Designing a nanobody against a DUF3861 domain-containing protein

An arginine projecting from a strand marks the binding site on the target, a DUF3861 domain-containing protein from Pseudomonadota. The site takes in that strand and the helical surface beside it. All structures and binding changes described here are computational predictions, not experimental observations.

Target sequence: MKPYTIEVQRLKSIRHDHHGLIEVSLDALVSARQAARDDSEAGVPSSCLSIPVEHARTLVLLLKQQLNELDKLNPRSRRSGRA

Starting nanobody: DVQLVESGGGLVQAGGSLRLSCAASGFTFSNYPMYWGRQAPGKGREWVSGIEAGGNYKAYASSVKGRFTISRDNAKNTLYLQMNNLKPEDTALYYCVKVEPVPEDGGYIIKIKEYWGQGTQVTVSS

Predicted complex (target, then binder):
């Protein structure tokens, strides 16, 4: 599995599906992450998602909104907090 | 109406400096994060640098980090970009950008509407 650096450029939209997925559409610069020159002994680096702080703050608000909408569609979420 | 007016561009020799300004109106500037984007000839739009609403946190594309400084003056509704040690690769039309989440279809989707100004041209000669 090839690891990548994903530098987020812009957030474009967020949506949910009724099956527990939240999809965020965005533009990003994507580049391969290289281990130190053929040195696989140090382990394969993870992919890195790099988000500007202003976009991260926006994304938190968007995620909260989407999770709230999903909770309205799934009555099971009510049993833990409605009392 | 949202209006974003960029200024401060021009022709400069490599190694030189420019300071861009963006005058914002038609919205509560201090409530919104802002960013600078650019578009070089023959290329797509690129995010350059962003700043959160309060001005406490800033972010930079790797290609400009250490050379560019973003700032804002919320009292003057103005966004700035100080560009130092300019390179020919920095030649582009520079835009001030405001983002606005727009819920649609009862909140099923939230689209991010972007307002872009007219841009200010920066040309760096070698």
């Amino acid at each position: 599995m090839k690891p990548y650096t994903i530098e987020v450029q812009r957030l474009k939209s967020i949506r949910h599906d009724h099956h527990g997925l939240i999809e965020v559409s965005l533009d990003a610069l994507v580049s391969a992450r290289q281990a130190a020159r053929d040195d696989s002994e140090a382990g394969v680096p993870s992919s890195c998602l790099s988000i500007p702080v202003e976009h991260a703050r926006t994304l938190v608000l968007l995620l909260k909104q989407q999770l709230n909408e999903l909770d309205k569609l799934n009555p099971r979420s009510r049993r833990s907090g409605r009392a | 109406d949202v209006q974003l007016v960029e200024s401060g561009g021009g022709l400069v020799q490599a190694g030189g400096s420019l300071r861009l300004s963006c005058a914002a109106s038609g919205f509560t500037f201090s409530n919104y994060p802002m960013y600078w984007g650019r578009q070089a000839p023959g290329k797509g739009r690129e995010w350059v640098s962003g700043i959160e609403a309060g001005g406490n946190y800033k972010a930079y594309a790797s290609s400009v980090k250490g050379r560019f400084t973003i700032s804002r003056d919320n009292a003057k509704n103005t966004l700035y970009l100080q560009m130092n040690n300019l390179k020919p690769e920095d030649t582009a039309l520079y835009y001030c950008v405001k983002v606005e989440p727009v819920p649609e279809d009862g909140g099923y989707i939230i689209k991010i509407k972007e307002y872009w100004g007219q841009g200010t041209q920066v040309t760096v000669s070698s």

Residues are numbered sequentially along each chain, without an antibody numbering scheme. Mutations are always in the binder, and each variant is built from and compared with the current lead, initially the starting nanobody.

1. The first variant is K58->P/Y108->Q/I112->V. In CDR2, K58 has no lasting contact; in CDR3, Y108 rests on target H16, and I112 on target L11, K12 and L62. It comes out ahead in the prediction and becomes the current lead. P58 remains uninvolved, V112 keeps the old contacts, and Q108 adds hydrogen bonds to the target H16 backbone. These plausibly extend the pairing of CDR3 with the strand, though no mutation is tested alone.

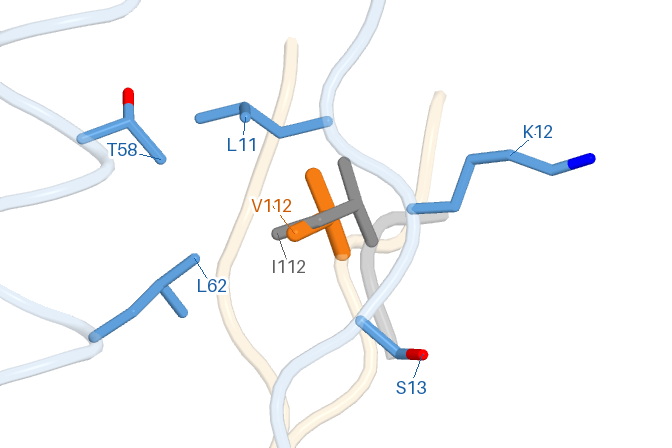
I112->V near target L11, K12 and L62, with the old side chain gray, the new one orange and target residues blue. Throughout, dashed lines are the polar contacts of just the one model drawn; the text follows the consensus of the predictions, so the two can differ.

2. I110->A shortens a CDR3 side chain lying against target I14, L62, Q65 and Q66. The mutation is predicted to be neutral, and the lead stands. Alanine gives up that packing but retains the backbone hydrogen bond to target I14, suggesting that the main chain matters more here.

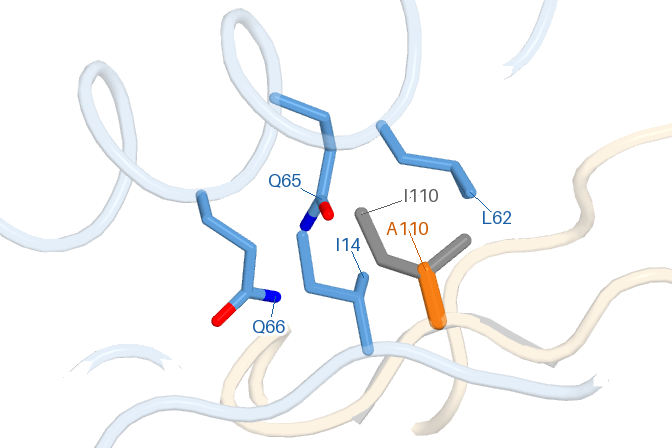
I110->A with target I14, L62, Q65 and Q66.

3. G50->K puts a long, charged side chain on a CDR2 glycine that grazes target E54. Predicted affinity is much lower, and no reliable complex emerges. Although lysine could complement the glutamate, there is probably no room for it.

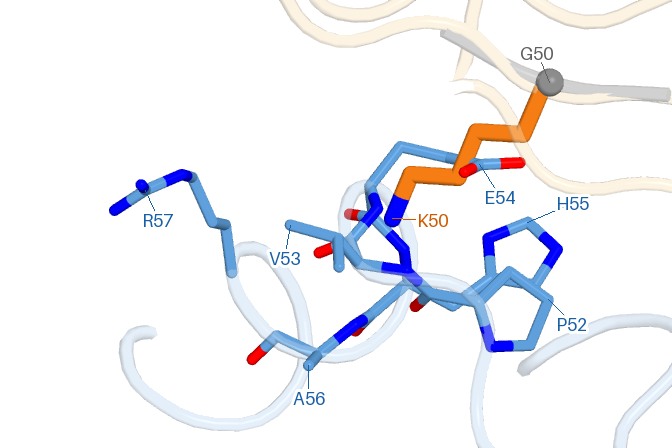
G50->K laid onto the earlier design's pose, near target P52, E54 and H55.

4. E52->F/G107->H/I110->F alters CDR2's salt bridge to target R57, a glycine whose backbone bonds to target Q66, and the isoleucine beside target I14 and L62. The variant falls far behind in the prediction, without a dependable pose. The lost charge pair or crowding by the new rings could be responsible.

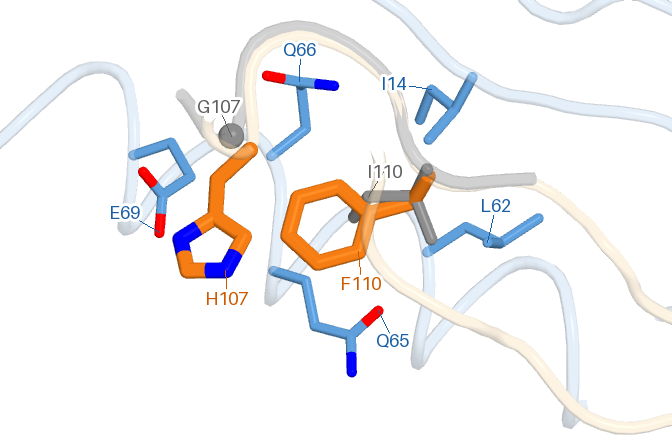
I110->F and G107->H with target I14, L62, Q65 and Q66.

5. A59->F enlarges a CDR2 alanine that sits against target P52. This is predicted to be strongly deleterious, and the model cannot place the binder with confidence. Aromatic rings often stack well on proline, but this space seems to fit only a small group.

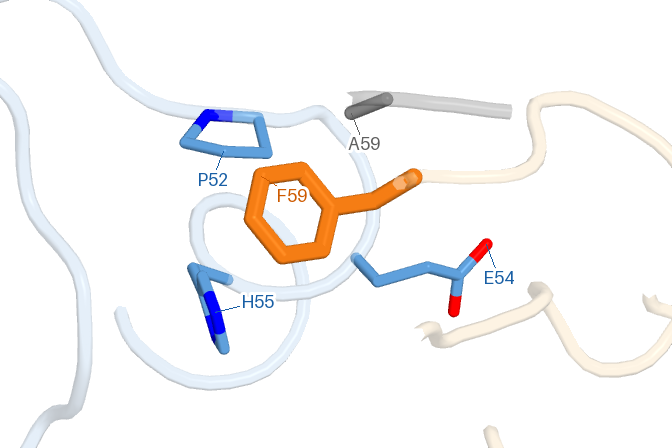
A59->F beside target P52, E54 and H55.

6. V99->Q/P103->I/I109->E/I110->V changes four CDR3 residues. V99 and P103 brush target T58 and Q65 respectively, I109 lies on target R15, and I110 on target I14 and the helix. Predicted affinity is higher, making this the current lead. Q99 and I103 touch only lightly, V110 keeps most of the packing, and binder G107 gains a backbone bond to target Q65. E109 places a negative charge against target R15, a plausible but unisolated benefit.

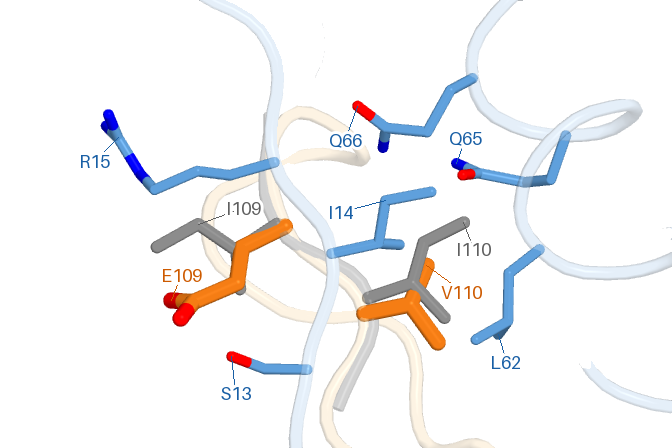
I110->V and I109->E with target I14, R15, L62 and Q65.

7. In Y35->F/Y57->R/G106->E, CDR1's Y35 contacts target H55, CDR2's Y57 contacts target V53, and CDR3's G106 skims target E69. The prediction puts the variant far behind. F35 still packs, but the new arginine sits near target R57 and the new glutamate near target E69, so repulsion may contribute. Framework W47 also loses its hydrogen bond to target E54.

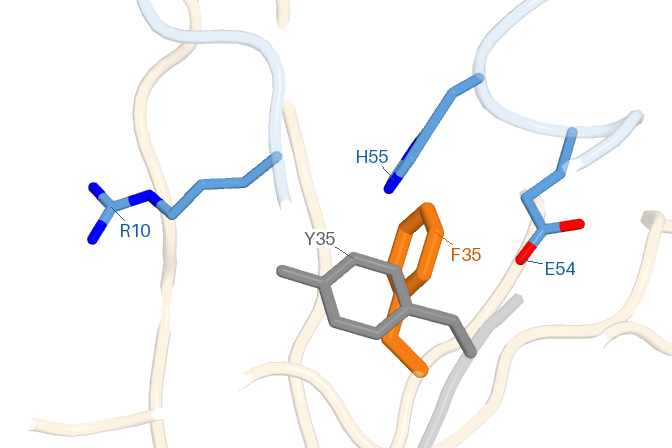
Y35->F with target R10, E54 and H55.

8. G50->T/I51->T/A59->I reworks CDR2, where the G50 backbone now bonds to target E54, I51 lightly touches that residue, and A59 meets target P52. Predicted affinity drops sharply, with no trustworthy pose. Branched side chains at 50 and 59 probably crowd positions that already resisted enlargement individually.

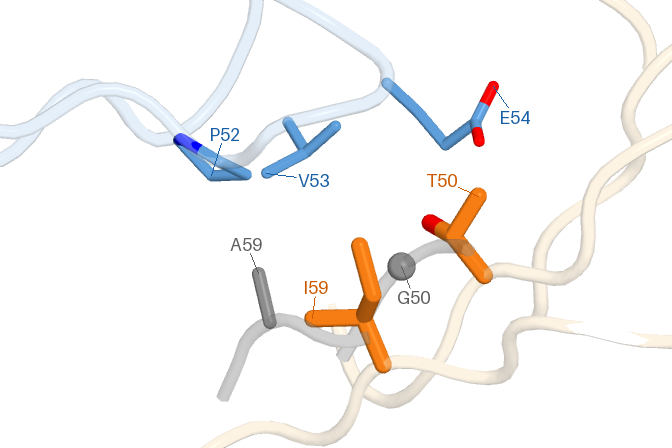
A59->I and G50->T with target P52, V53 and E54.

9. E114->D removes one methylene from the CDR3 glutamate that forms a salt bridge with target R10. The mutation is predicted to be highly deleterious, leaving the binding mode uncertain. Since the charge is unchanged, reach and geometry are the likely requirements.

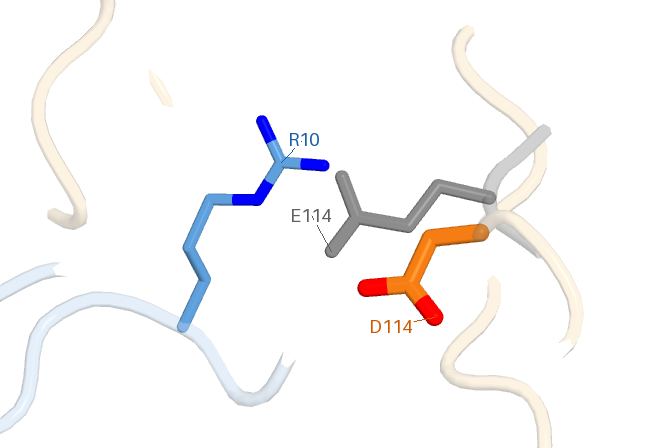
E114->D laid onto the earlier design's pose, near target R10.

10. G107->F replaces the glycine whose backbone bonds to target Q65 and Q66. The variant comes out behind in the prediction. Only the Q65 bond survives, and although binder I103 gains helix contacts, binder P101 loses packing with target L62 and V110 with target I14. The loop apparently shifts to accommodate the ring.

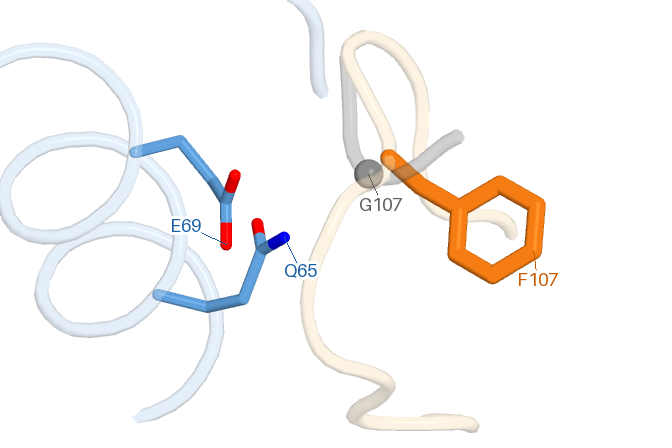
G107->F with target Q65 and E69.

11. P33->V/Q108->L/E109->H/V112->I changes CDR1's contact with target E54 and three strand-facing residues, which meet target H16, R15 and K12 respectively. Predicted affinity is far lower. V33 still packs and H109 hydrogen-bonds to target R15, but L108 keeps only its backbone bond to target H16, and I112 misses target L62. The binder E52 salt bridge also disappears, so several losses probably add up.

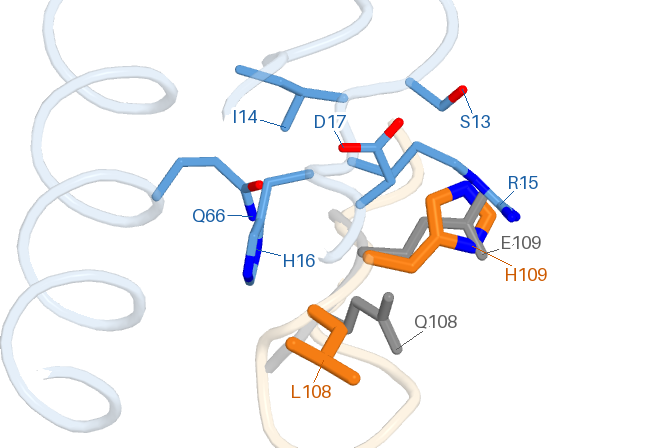
Q108->L and E109->H with target R15, H16 and Q66.

12. A59->L/G107->K/Q108->D/K111->S affects the contact with target P52, the bonds to target Q65, Q66 and H16, and a CDR3 lysine that grazes target K12 and S13. It trails by a wide margin in the prediction and yields no reliable pose. Bulk at 59 could suffice to explain this, so little is learned about the other mutations.

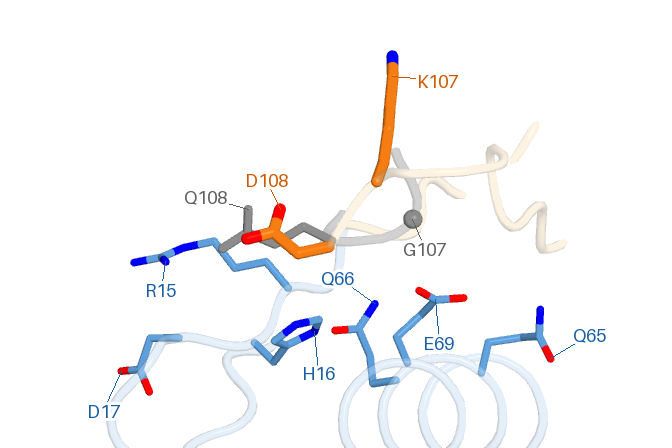
Q108->D and G107->K with target H16, Q65 and Q66.

13. K113->Y exchanges a CDR3 lysine that has no persistent target contact. The mutation is predicted to be beneficial and joins the current lead. Tyrosine makes no lasting contact either, but binder Q99 now packs against and hydrogen-bonds to target T58, while binder P101 eases off target L62. The effect is presumably indirect, perhaps through loop shape.

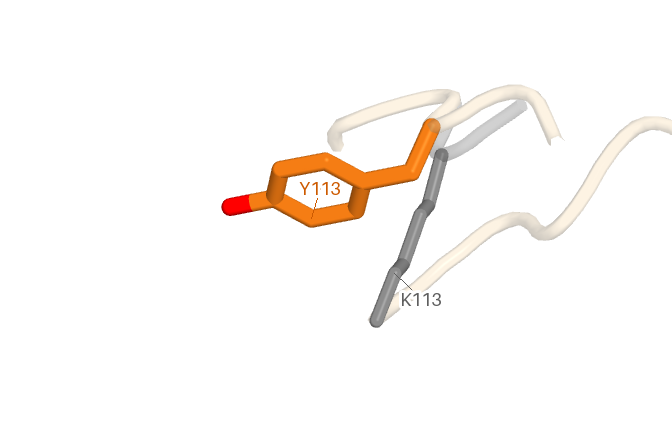
K113->Y, with no target residue close enough to be drawn.

14. In G50->Y/D105->N/G106->S/V112->I, the glycines lightly touch target E54 and E69, CDR3's D105 forms a salt bridge with target R15, and V112 meets the strand and target L62. The variant is predicted to be strongly deleterious. Y50 reaches target E54 and H55, seemingly displacing binder Y35 from the histidine and breaking W47's hydrogen bonds to target Q9 and E54. The D105 salt bridge and the L62 contact are lost too.

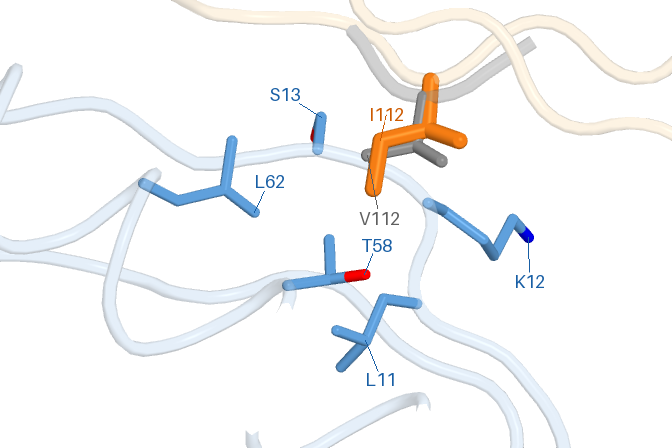
V112->I with target L11, K12 and L62.

15. P101->S replaces a CDR3 proline in marginal contact with target T58 and L62. Predicted affinity is lower. Serine touches just as lightly, but binder Q99 loses its hold on target T58, suggesting that proline's rigidity positions its neighbor.

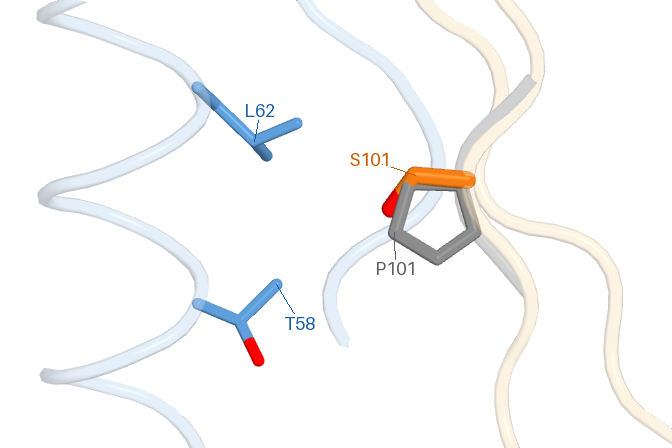
P101->S with target T58 and L62.

16. Y57->W enlarges the ring resting on target V53. The prediction shows essentially no change, and tyrosine is retained. Tryptophan makes the same contact, so either aromatic ring appears adequate.

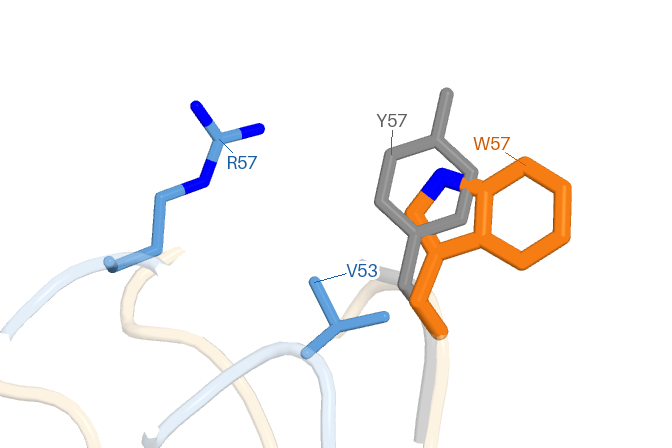
Y57->W with target V53 and R57.

17. I51->V/A59->F/V112->T alters residues near target E54, on target P52, and against target L11, K12 and L62 respectively. The variant finishes far behind in the prediction, with no credible pose. A59->F did as much alone, so the other two mutations cannot be judged.

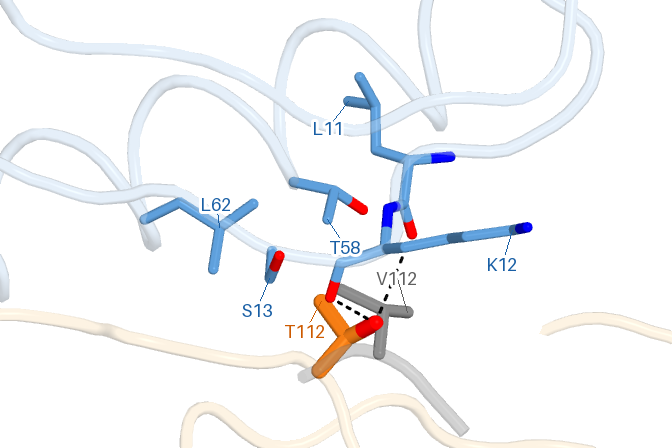
V112->T with target L11, K12 and L62.

18. P33->S changes the CDR1 proline lying against target E54. It is predicted to be neutral and is not carried forward. Serine preserves the contact, implying that the proline ring is dispensable here.

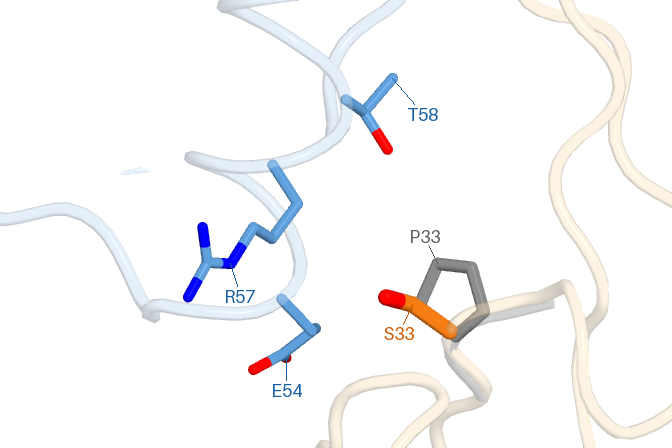
P33->S with target E54, R57 and T58.

19. P33->Y/Y35->F/G106->N/K111->H changes the CDR1 contacts with target E54 and H55, plus two residues that skim target E69 and the strand. Predicted affinity is much lower. Y33 spreads onto target H55 while F35 loses its contact, and binder W47 no longer hydrogen-bonds to target E54, despite new bonds from binder S62 to target E7. Crowding or the missing Y35 hydroxyl may be responsible, but neither is isolated.

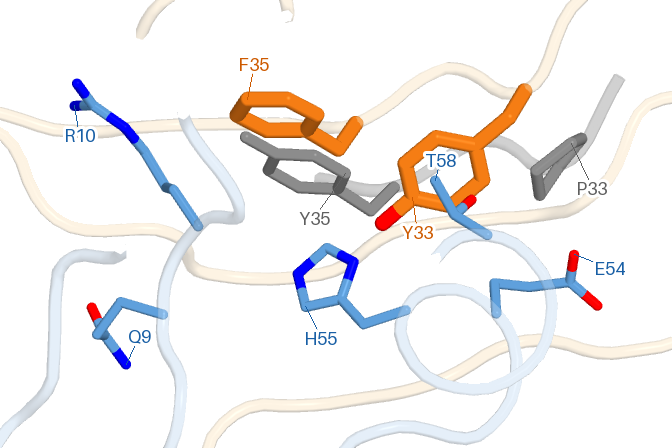
P33->Y and Y35->F with target R10, E54 and H55.

The best design is variant 13, which carries K58->P/V99->Q/P103->I/Y108->Q/I109->E/I110->V/I112->V/K113->Y. It comes out far ahead of the start in the prediction, with a confidently modelled interface.

Final nanobody: DVQLVESGGGLVQAGGSLRLSCAASGFTFSNYPMYWGRQAPGKGREWVSGIEAGGNYPAYASSVKGRFTISRDNAKNTLYLQMNNLKPEDTALYYCVKQEPVIEDGGQEVKVYEYWGQGTQVTVSS

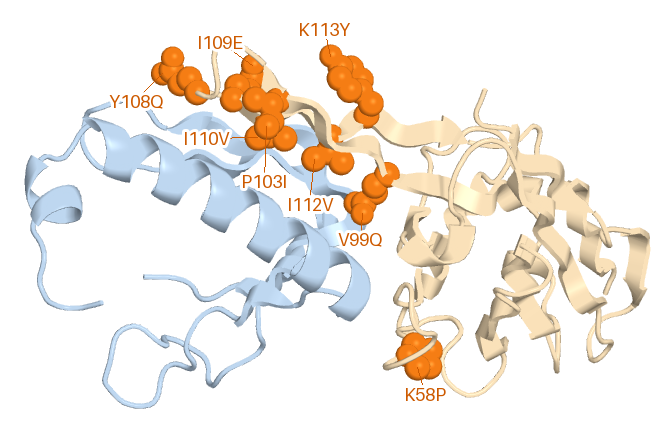
The final complex, with the target pale blue, the binder pale orange and side chains that differ from the start as orange spheres.

The predictions favor a CDR3 that pairs with the target strand, through backbone bonds from binder Q108, V110 and V112 to target H16, I14 and K12. Modest nonpolar side chains suit 110 and 112, with alanine tolerated at 110. Acidic residues meet the strand's arginines: binder D105 and E109 pair with target R15, and position 114 needs glutamate's full length to engage target R10. Along the helix, the favored arrangement has binder G107 at target Q65 and Q99 at target T58, apparently supported by P101 and Y113.

Around target P52 to R57, the predictions favor keeping binder G50 and A59 small, with an aromatic ring at 57 and proline or serine at 33. Binder Y35, W47 and E52 also carry contacts there, though none is tested alone. The changes to avoid are bulk at 50, 59 or 107, a shortened acid at 114, serine at 101 and, more tentatively, charges that match those of neighboring target residues.